User: The target is a RimJ/RimL family protein N-acetyltransferase from Bacteroidota.

Target sequence: MKKIVETERLVLAEAEVKDYPFFRKLLNSPNWIQFIGDRGVKTNQQAKDYIKSNLIASYKNNGYGLYKMCLKSSLEPIGICGLVKRDYLDDPDIGFAILPEQEGKGYTHEASLSILAYGKEKLKLPRILAITTDENIGSQKLIRKIGLLENGTIKPKTDKEEYLLFST

Starting nanobody: QVQLQESGGGLVQAGGSLRLSCAASGSISSFNAMDWDRQAPGKQRELVATISSSGSTDYADSVKGRFTISRDNAKNTVYLQMNSLKPEDTAVYYCNAVNYSPGFGDIRYWGQGTQVTVSS

The two are predicted to dock like this:
Amino acid sequence: MKKIVETERLVLAEAEVKDYPFFRKLLNSPNWIQFIGDRGVKTNQQAKDYIKSNLIASYKNNGYGLYKMCLKSSLEPIGICGLVKRDYLDDPDIGFAILPEQEGKGYTHEASLSILAYGKEKLKLPRILAITTDENIGSQKLIRKIGLLENGTIKPKTDKEEYLLFST
Amino acid sequence: QVQLQESGGGLVQAGGSLRLSCAASGSISSFNAMDWDRQAPGKQRELVATISSSGSTDYADSVKGRFTISRDNAKNTVYLQMNSLKPEDTAVYYCNAVNYSPGFGDIRYWGQGTQVTVSS
Repeated sequence: MKKIVETERLVLAEAEVKDYPFFRKLLNSPNWIQFIGDRGVKTNQQAKDYIKSNLIASYKNNGYGLYKMCLKSSLEPIGICGLVKRDYLDDPDIGFAILPEQEGKGYTHEASLSILAYGKEKLKLPRILAITTDENIGSQKLIRKIGLLENGTIKPKTDKEEYLLFST
Repeated sequence: QVQLQESGGGLVQAGGSLRLSCAASGSISSFNAMDWDRQAPGKQRELVATISSSGSTDYADSVKGRFTISRDNAKNTVYLQMNSLKPEDTAVYYCNAVNYSPGFGDIRYWGQGTQVTVSS
């Protein structure tokens, strides 16, 4: 396990292919389906392919990515938090998701603050962004709570949706 | 779930043309976009061209006016027409399908790549 940061209650680490049962569960959770949509990660093999193509590849190519968020006490994965490189943004954006049974305990807030510090201090990023939809009130609240400010909207040229944009 | 297979690569002289194809095992209309990326030896992978499900396109500055991306939804195939090729275009070209995920990472499905070599 490659640990990236530790917090009071959490360890954030690079995902591994063996984590596929957790990622299969997360990508099919109610909040994921509601706000992200069904992305067709239904089988164990599809979850393994997701981890390789989207998580491990990002660590290799970009030097950062989405990390599994584990309870320090059990090392049980409960969510993801990290940085995302997008072709339509000039700086990385923070991303997060958590299993429904782990909501309301401040874990995502705690992880997000540690990722902001990691990005600024270790990765020397001059700016970190966040994007979300106007329907995702919970995400908007968390983004503001971790100190990001509204910075208009962004619409990828190849997308019909317009996203709310936030910046450090 | 979707499998992508590139074809059409090869060796071509500078100034020449190639047409790459990317055949998908399922519907390409369900993705936000279909992209072509390339990776030259010792360099990072870079986006070359993108086409949305509605047909909207965008290109890297280094290929604008020379490359054209297109799609055929009935054949589940994406094309990259490459004209006026330069030695700097030498790379492995990758087809990929993408769904955008605000607040998370975009989810991409990659082909295995096809080599393009442009001789001077």

Expert: All structures and binding outcomes here come from computer prediction, not from laboratory measurement.

User: Numbering sequentially along each chain, the first round makes p.Gly103Leu in the binder's CDR3. How does it fare?

Expert: It is predicted to improve binding and becomes the current lead. The glycine forms backbone-to-backbone hydrogen bonds with target Phe96 and Ile131. Leucine keeps only the bond to Phe96, but adds packing against target Phe96, Thr132 and Ser139. Binder Asp106 also gains a hydrogen bond to target Tyr88. The hydrophobic side chain probably fills space that glycine leaves empty.

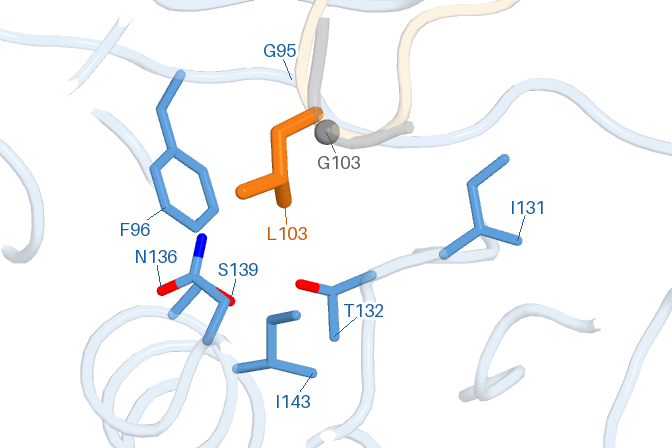
The change p.Gly103Leu near target Phe96, Thr132 and Ser139, with the old residue gray, the new one orange and target residues blue. The close-ups each come from a single predicted structure, whose polar contacts are dashed; the text goes by what most predictions agree on, which may be fewer bonds.

User: With Leu103 in place, what does p.Thr57Asp do in CDR2?

Expert: It scores about level with the current lead and is not kept. Threonine only grazes target Thr158, and aspartate has no consistent partner, so little is lost and the new charge adds nothing evident.

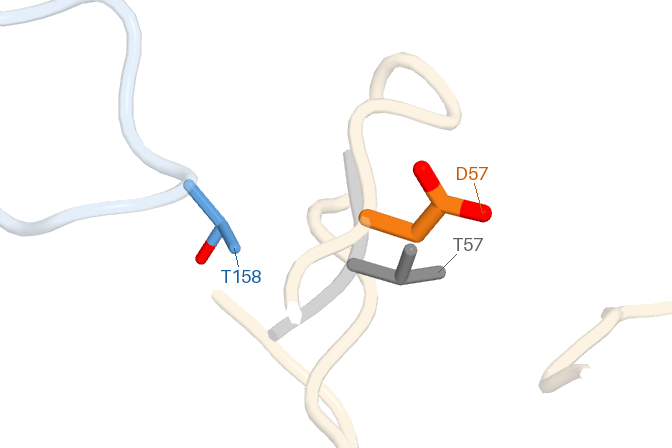
The change p.Thr57Asp, shown with target Thr158.

User: What about the neutral amide at that position, p.Thr57Asn?

Expert: The prediction again hardly moves, and threonine stays. Asparagine also gives up the faint touch on target Thr158. Since acid and amide fare alike, negative charge seems unimportant here.

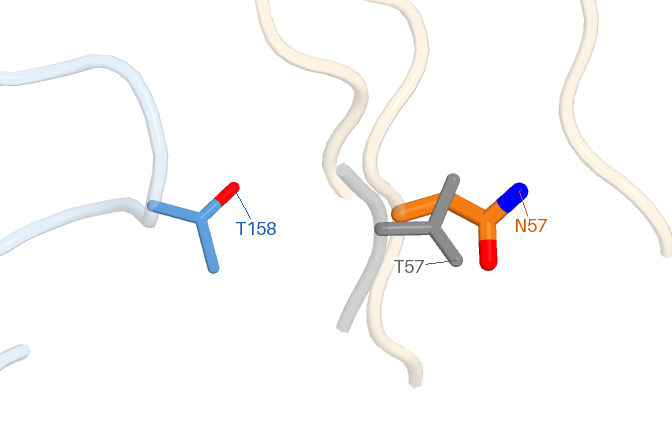
The change p.Thr57Asn, shown with target Thr158.

User: Next door in CDR2, how does p.Ser56Arg do?

Expert: It comes out roughly even, so the current lead stands. Serine rests against target Thr158, whereas arginine loses that contact and lies near target Lys155. Like charges normally repel, but these long, flexible side chains may have room to accommodate each other.

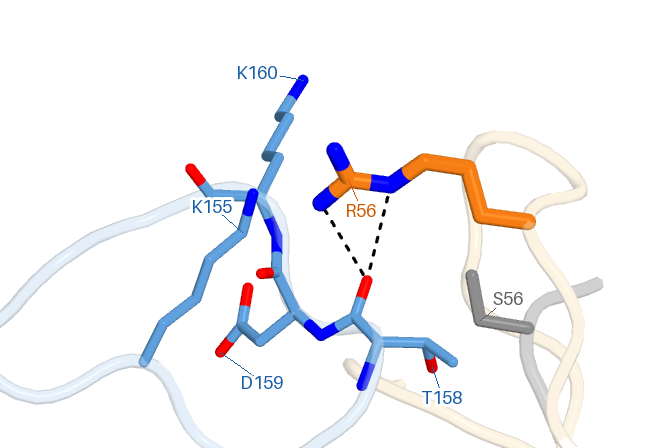
The change p.Ser56Arg with target Lys155, Thr158, Asp159 and Lys160.

User: And a small side chain there, p.Ser56Ala?

Expert: The calculation has no real preference, and serine is retained. Removing the hydroxyl reduces the packing on target Thr158 to a glancing contact. Together with the arginine result, this suggests that binder Ser56 contributes little.

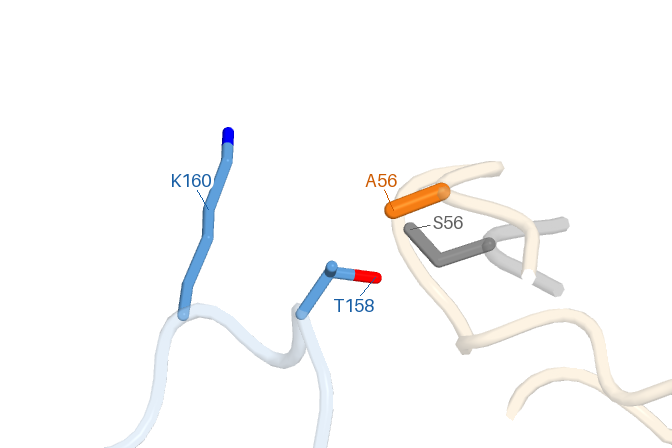
The change p.Ser56Ala with target Thr158 and Lys160.

User: Back in CDR3, what happens with p.Arg108Lys?

Expert: Predicted binding is about the same, so arginine remains. Both residues form a salt bridge with target Asp87, and the lysine variant adds a backbone hydrogen bond to target Asn54 without clear benefit. Either positive side chain appears able to serve the aspartate.

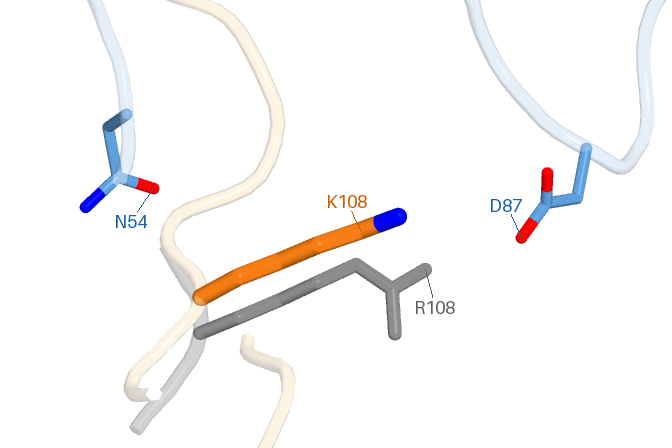
The change p.Arg108Lys with target Asn54 and Asp87.

User: How does p.Ser101Glu, also in CDR3, compare?

Expert: It comes out behind in the prediction and is dropped. Glutamate keeps serine's backbone hydrogen bond to target Arg86, packs against target Ile36 and Arg39, and forms a salt bridge with the latter. However, binder Leu103 loses its packing on target Thr132, and binder Phe104 loses its backbone hydrogen bond to target Arg86. The larger residue may nudge the loop out of place, costing more than the salt bridge returns.

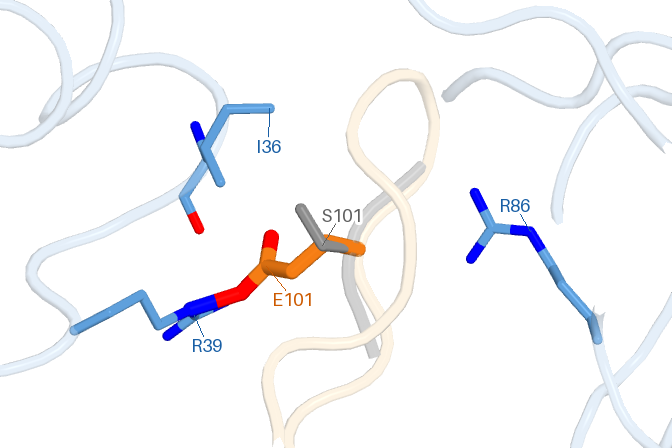
The change p.Ser101Glu among target Ile36, Arg39 and Arg86.

User: What does p.Tyr100Thr do to CDR3?

Expert: It scores close to the current lead and is not adopted. Tyrosine lies against target Tyr88, Pro156 and Asp159, with a backbone hydrogen bond to target Arg39. Threonine keeps that bond and the Tyr88 contact, while binder framework residue Gln44 gains a hydrogen bond to the backbone of target Asn61. Either that offsets the lost packing, or the tyrosine ring brings little net benefit.

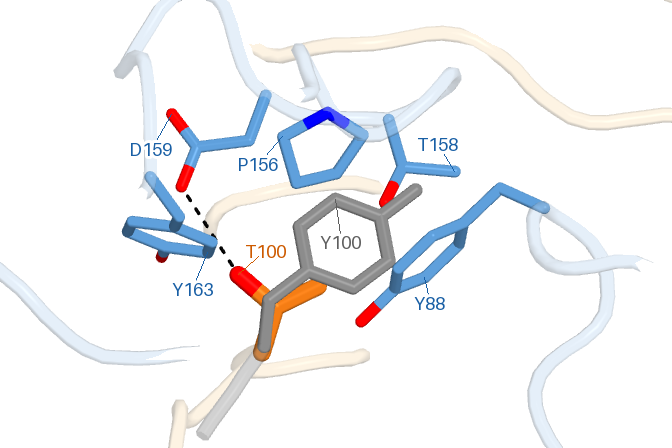
The change p.Tyr100Thr with target Tyr88, Pro156 and Asp159.

User: And p.Tyr109Leu, at the end of CDR3?

Expert: It is neither favored nor disfavored by the calculation, so tyrosine stays. The tyrosine hydrogen-bonds to the backbone of target Arg39, while leucine makes no lasting contact with the target. That bond therefore looks dispensable in this design.

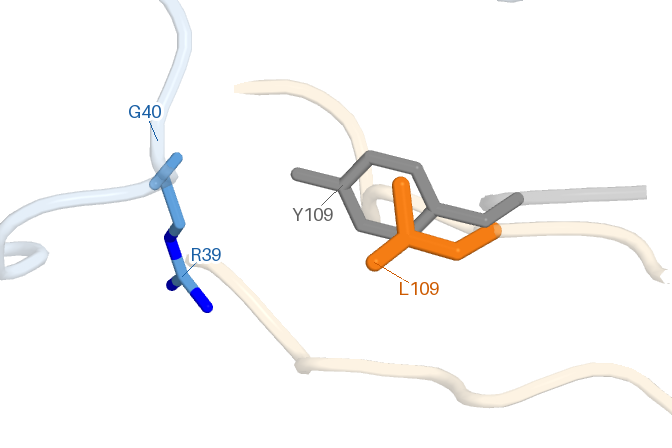
The change p.Tyr109Leu with target Arg39 and Gly40.

User: Returning to CDR2, what comes of p.Thr57His?

Expert: The prediction is essentially unchanged, and the current lead holds. Histidine, like threonine, only brushes target Thr158. With an acid, an amide and a ring all tolerated, this position probably lies at the margin of the interface.

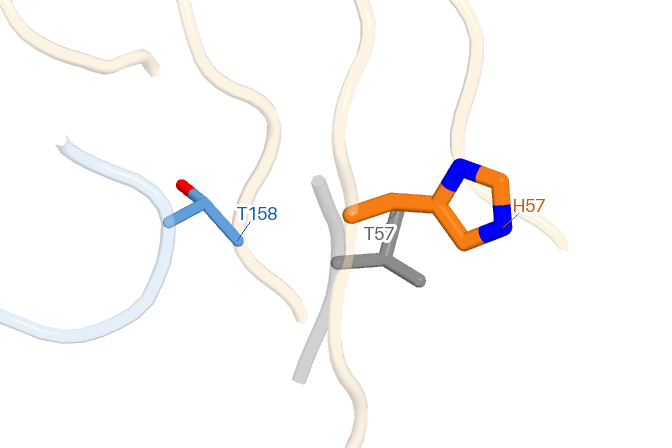
The change p.Thr57His, shown with target Thr158.

User: What if CDR3 takes p.Leu103Arg?

Expert: That variant is predicted to bind more weakly, so leucine is kept. Arginine makes the same backbone hydrogen bond with target Phe96 and the same packing on target Phe96, Thr132 and Ser139, so the contacts alone do not explain the drop. One possibility is the cost of partly burying a charge with no acidic partner.

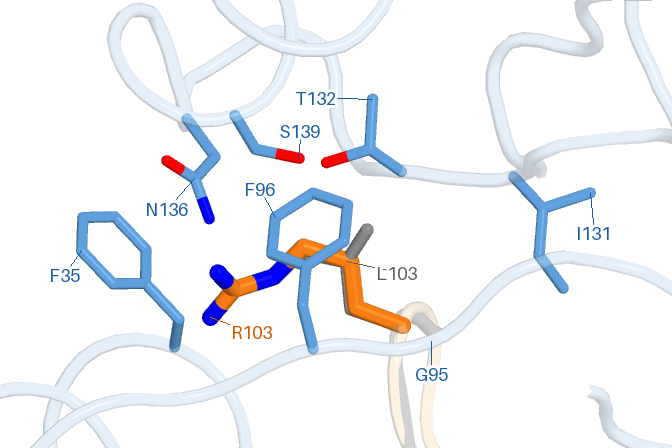
The change p.Leu103Arg with target Phe96, Thr132 and Ser139.

User: How does p.Asp106Tyr fare in the same loop?

Expert: It scores far below the current lead and is discarded. Aspartate forms a salt bridge with target Arg86, a hydrogen bond to target Tyr88 and a backbone hydrogen bond to target Asn54. The tyrosine variant cannot be placed reliably on the target, so its contacts are unknown. Lost charge pairing, added bulk or both could be responsible.

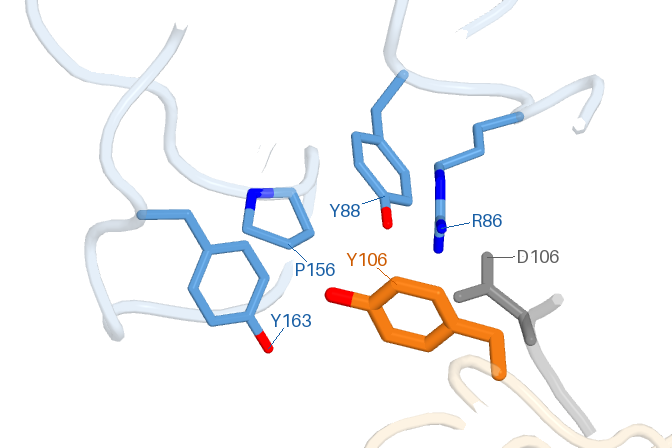
The change p.Asp106Tyr, with the variant overlaid on the earlier design's pose near target Arg86 and Tyr88.

User: What does p.Tyr100Phe do in CDR3?

Expert: It comes out far ahead in the prediction and joins Leu103 in the current lead. Phenylalanine keeps the backbone hydrogen bond to target Arg39 and the packing on target Tyr88, Pro156 and Asp159, and now also meets target Lys157 and Tyr163. That lysine gains a salt bridge with binder Asp35 and a hydrogen bond with binder Thr50, although it also sits near the like charge of binder Arg108.

Removing the hydroxyl plausibly lets the target loop settle more closely around the ring. Threonine offers no such ring, which may be why it brings no gain.

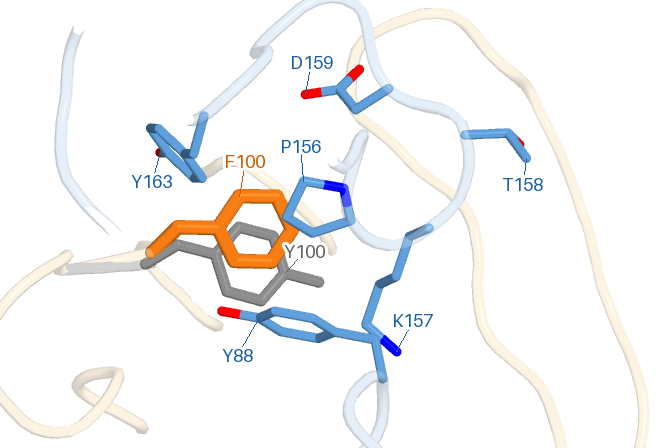
The change p.Tyr100Phe among target Tyr88, Pro156, Lys157, Asp159 and Tyr163.

User: On that background, what is the effect of p.Tyr109Arg in CDR3?

Expert: It is predicted to impair binding severely and is not carried forward. The hydrogen bond to the backbone of target Arg39 disappears, arginine finds no stable partner, and binder Asp106 stops packing against target Tyr88. Leucine loses the same bond harmlessly in the earlier background, so that loss is an unlikely explanation. A positive charge near target Arg39 may be the problem, though the contacts do not establish this.

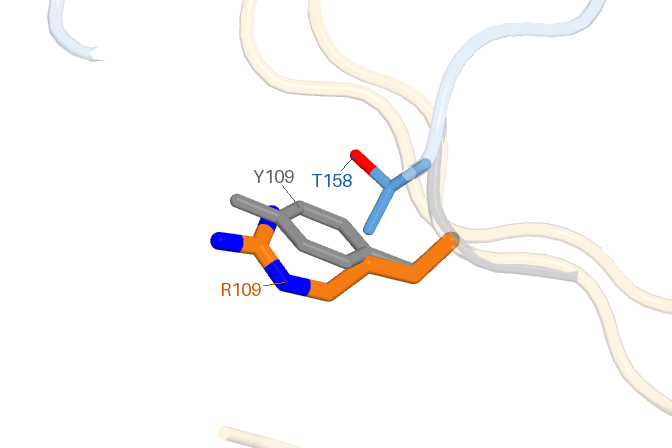
The change p.Tyr109Arg, with the old binder overlaid on the new pose and target Thr158 drawn.

User: And p.Asp106Met, a flexible, uncharged side chain in CDR3?

Expert: It is strongly disfavored by the calculation, so aspartate stays. No dependable binding pose emerges. Methionine cannot reproduce aspartate's salt bridge to target Arg86 and is a poor hydrogen-bond partner for target Tyr88. With tyrosine also far behind, the short, negatively charged side chain seems to be what matters.

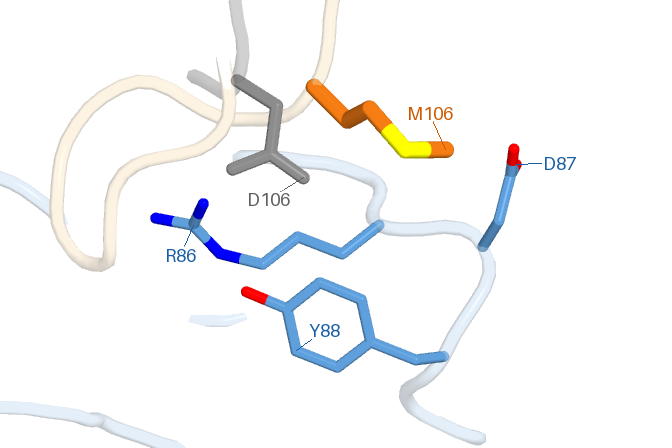
The change p.Asp106Met with target Arg86, Asp87 and Tyr88.

User: What happens with p.Pro102Ser in CDR3?

Expert: It falls far behind in the prediction, and proline is retained. Proline nestles against target Ile131 and Tyr163, whereas the serine variant has no trustworthy placement. Proline supplies a nonpolar surface and restricts the backbone, so replacing it may cost both packing and loop shape.

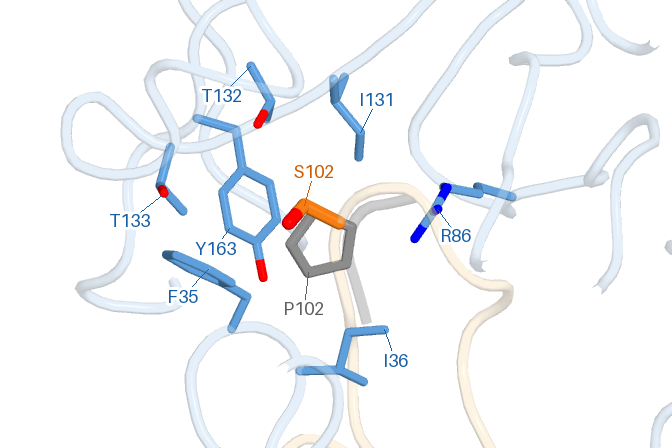
The change p.Pro102Ser with target Ile131, Thr132 and Tyr163.

User: How does p.Gly105Leu do in that loop?

Expert: It is predicted to bind more tightly and becomes the current lead. Glycine scarcely reaches target Leu66, Val84 and Arg86. Leucine packs against target Asn54, Leu66 and Val84 and makes a backbone hydrogen bond to target Arg39.

Other contacts shift too. Binder Leu47 gains packing on target Asp87, and binder Phe104 on target Arg39. The hydrogen bonds from binder Ser56 to target Thr158 and from the binder Phe100 backbone to target Arg39 are lost, as is the packing of binder Leu103 on target Thr132. Covering the hydrophobic patch probably outweighs these losses.

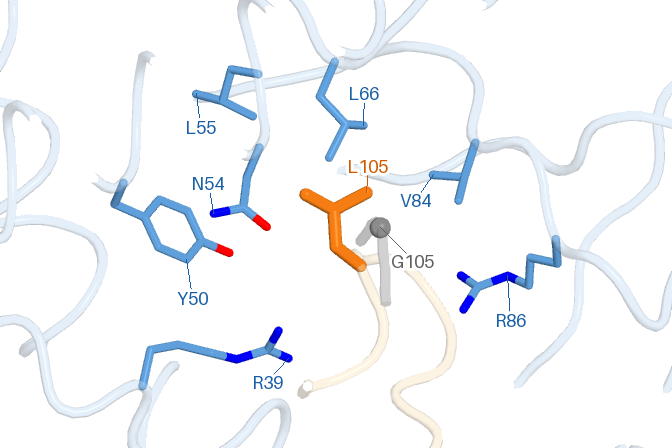
The change p.Gly105Leu among target Arg39, Asn54, Leu66 and Val84.

User: Which design is best overall?

Expert: The one combining p.Gly103Leu, p.Tyr100Phe and p.Gly105Leu. It comes out far ahead of the starting nanobody in the prediction, with moderate confidence in the modelled interface.

Final sequence: QVQLQESGGGLVQAGGSLRLSCAASGSISSFNAMDWDRQAPGKQRELVATISSSGSTDYADSVKGRFTISRDNAKNTVYLQMNSLKPEDTAVYYCNAVNFSPLFLDIRYWGQGTQVTVSS

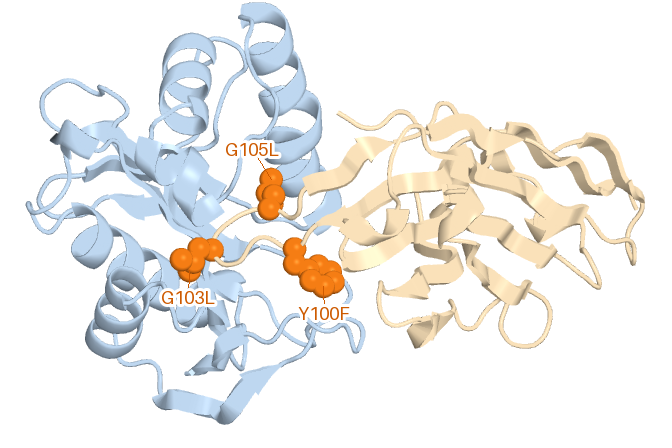
The whole final complex, with the target pale blue, the binder pale orange and side chains that differ from the start as orange spheres.

User: What does this target want from a binder?

Expert: The predictions favor a largely hydrophobic CDR3. Binder Phe100 offers a ring without a hydroxyl to target Tyr88, Pro156, Lys157 and Tyr163, and binder Pro102 fits against target Ile131 and Tyr163. Leucine is preferred to glycine at binder positions 103, against target Phe96, and 105, against target Leu66 and Val84. Between them, binder Phe104 packs into a group including target Trp32, Ile36 and Ile80, although no round tests it.

The calculation also favors well-placed charges: a short acid at binder position 106 for target Arg86 and Tyr88, with either arginine or lysine serving at binder position 108 opposite target Asp87. Binder Asp35 and Thr50 engage target Lys157 in the model, but their contributions are not isolated.

Binder positions 56 and 57 tolerate every change tried, without gain. The predictions argue against arginine at binder positions 103 or 109, glutamate at 101, serine at 102, and large uncharged residues at 106.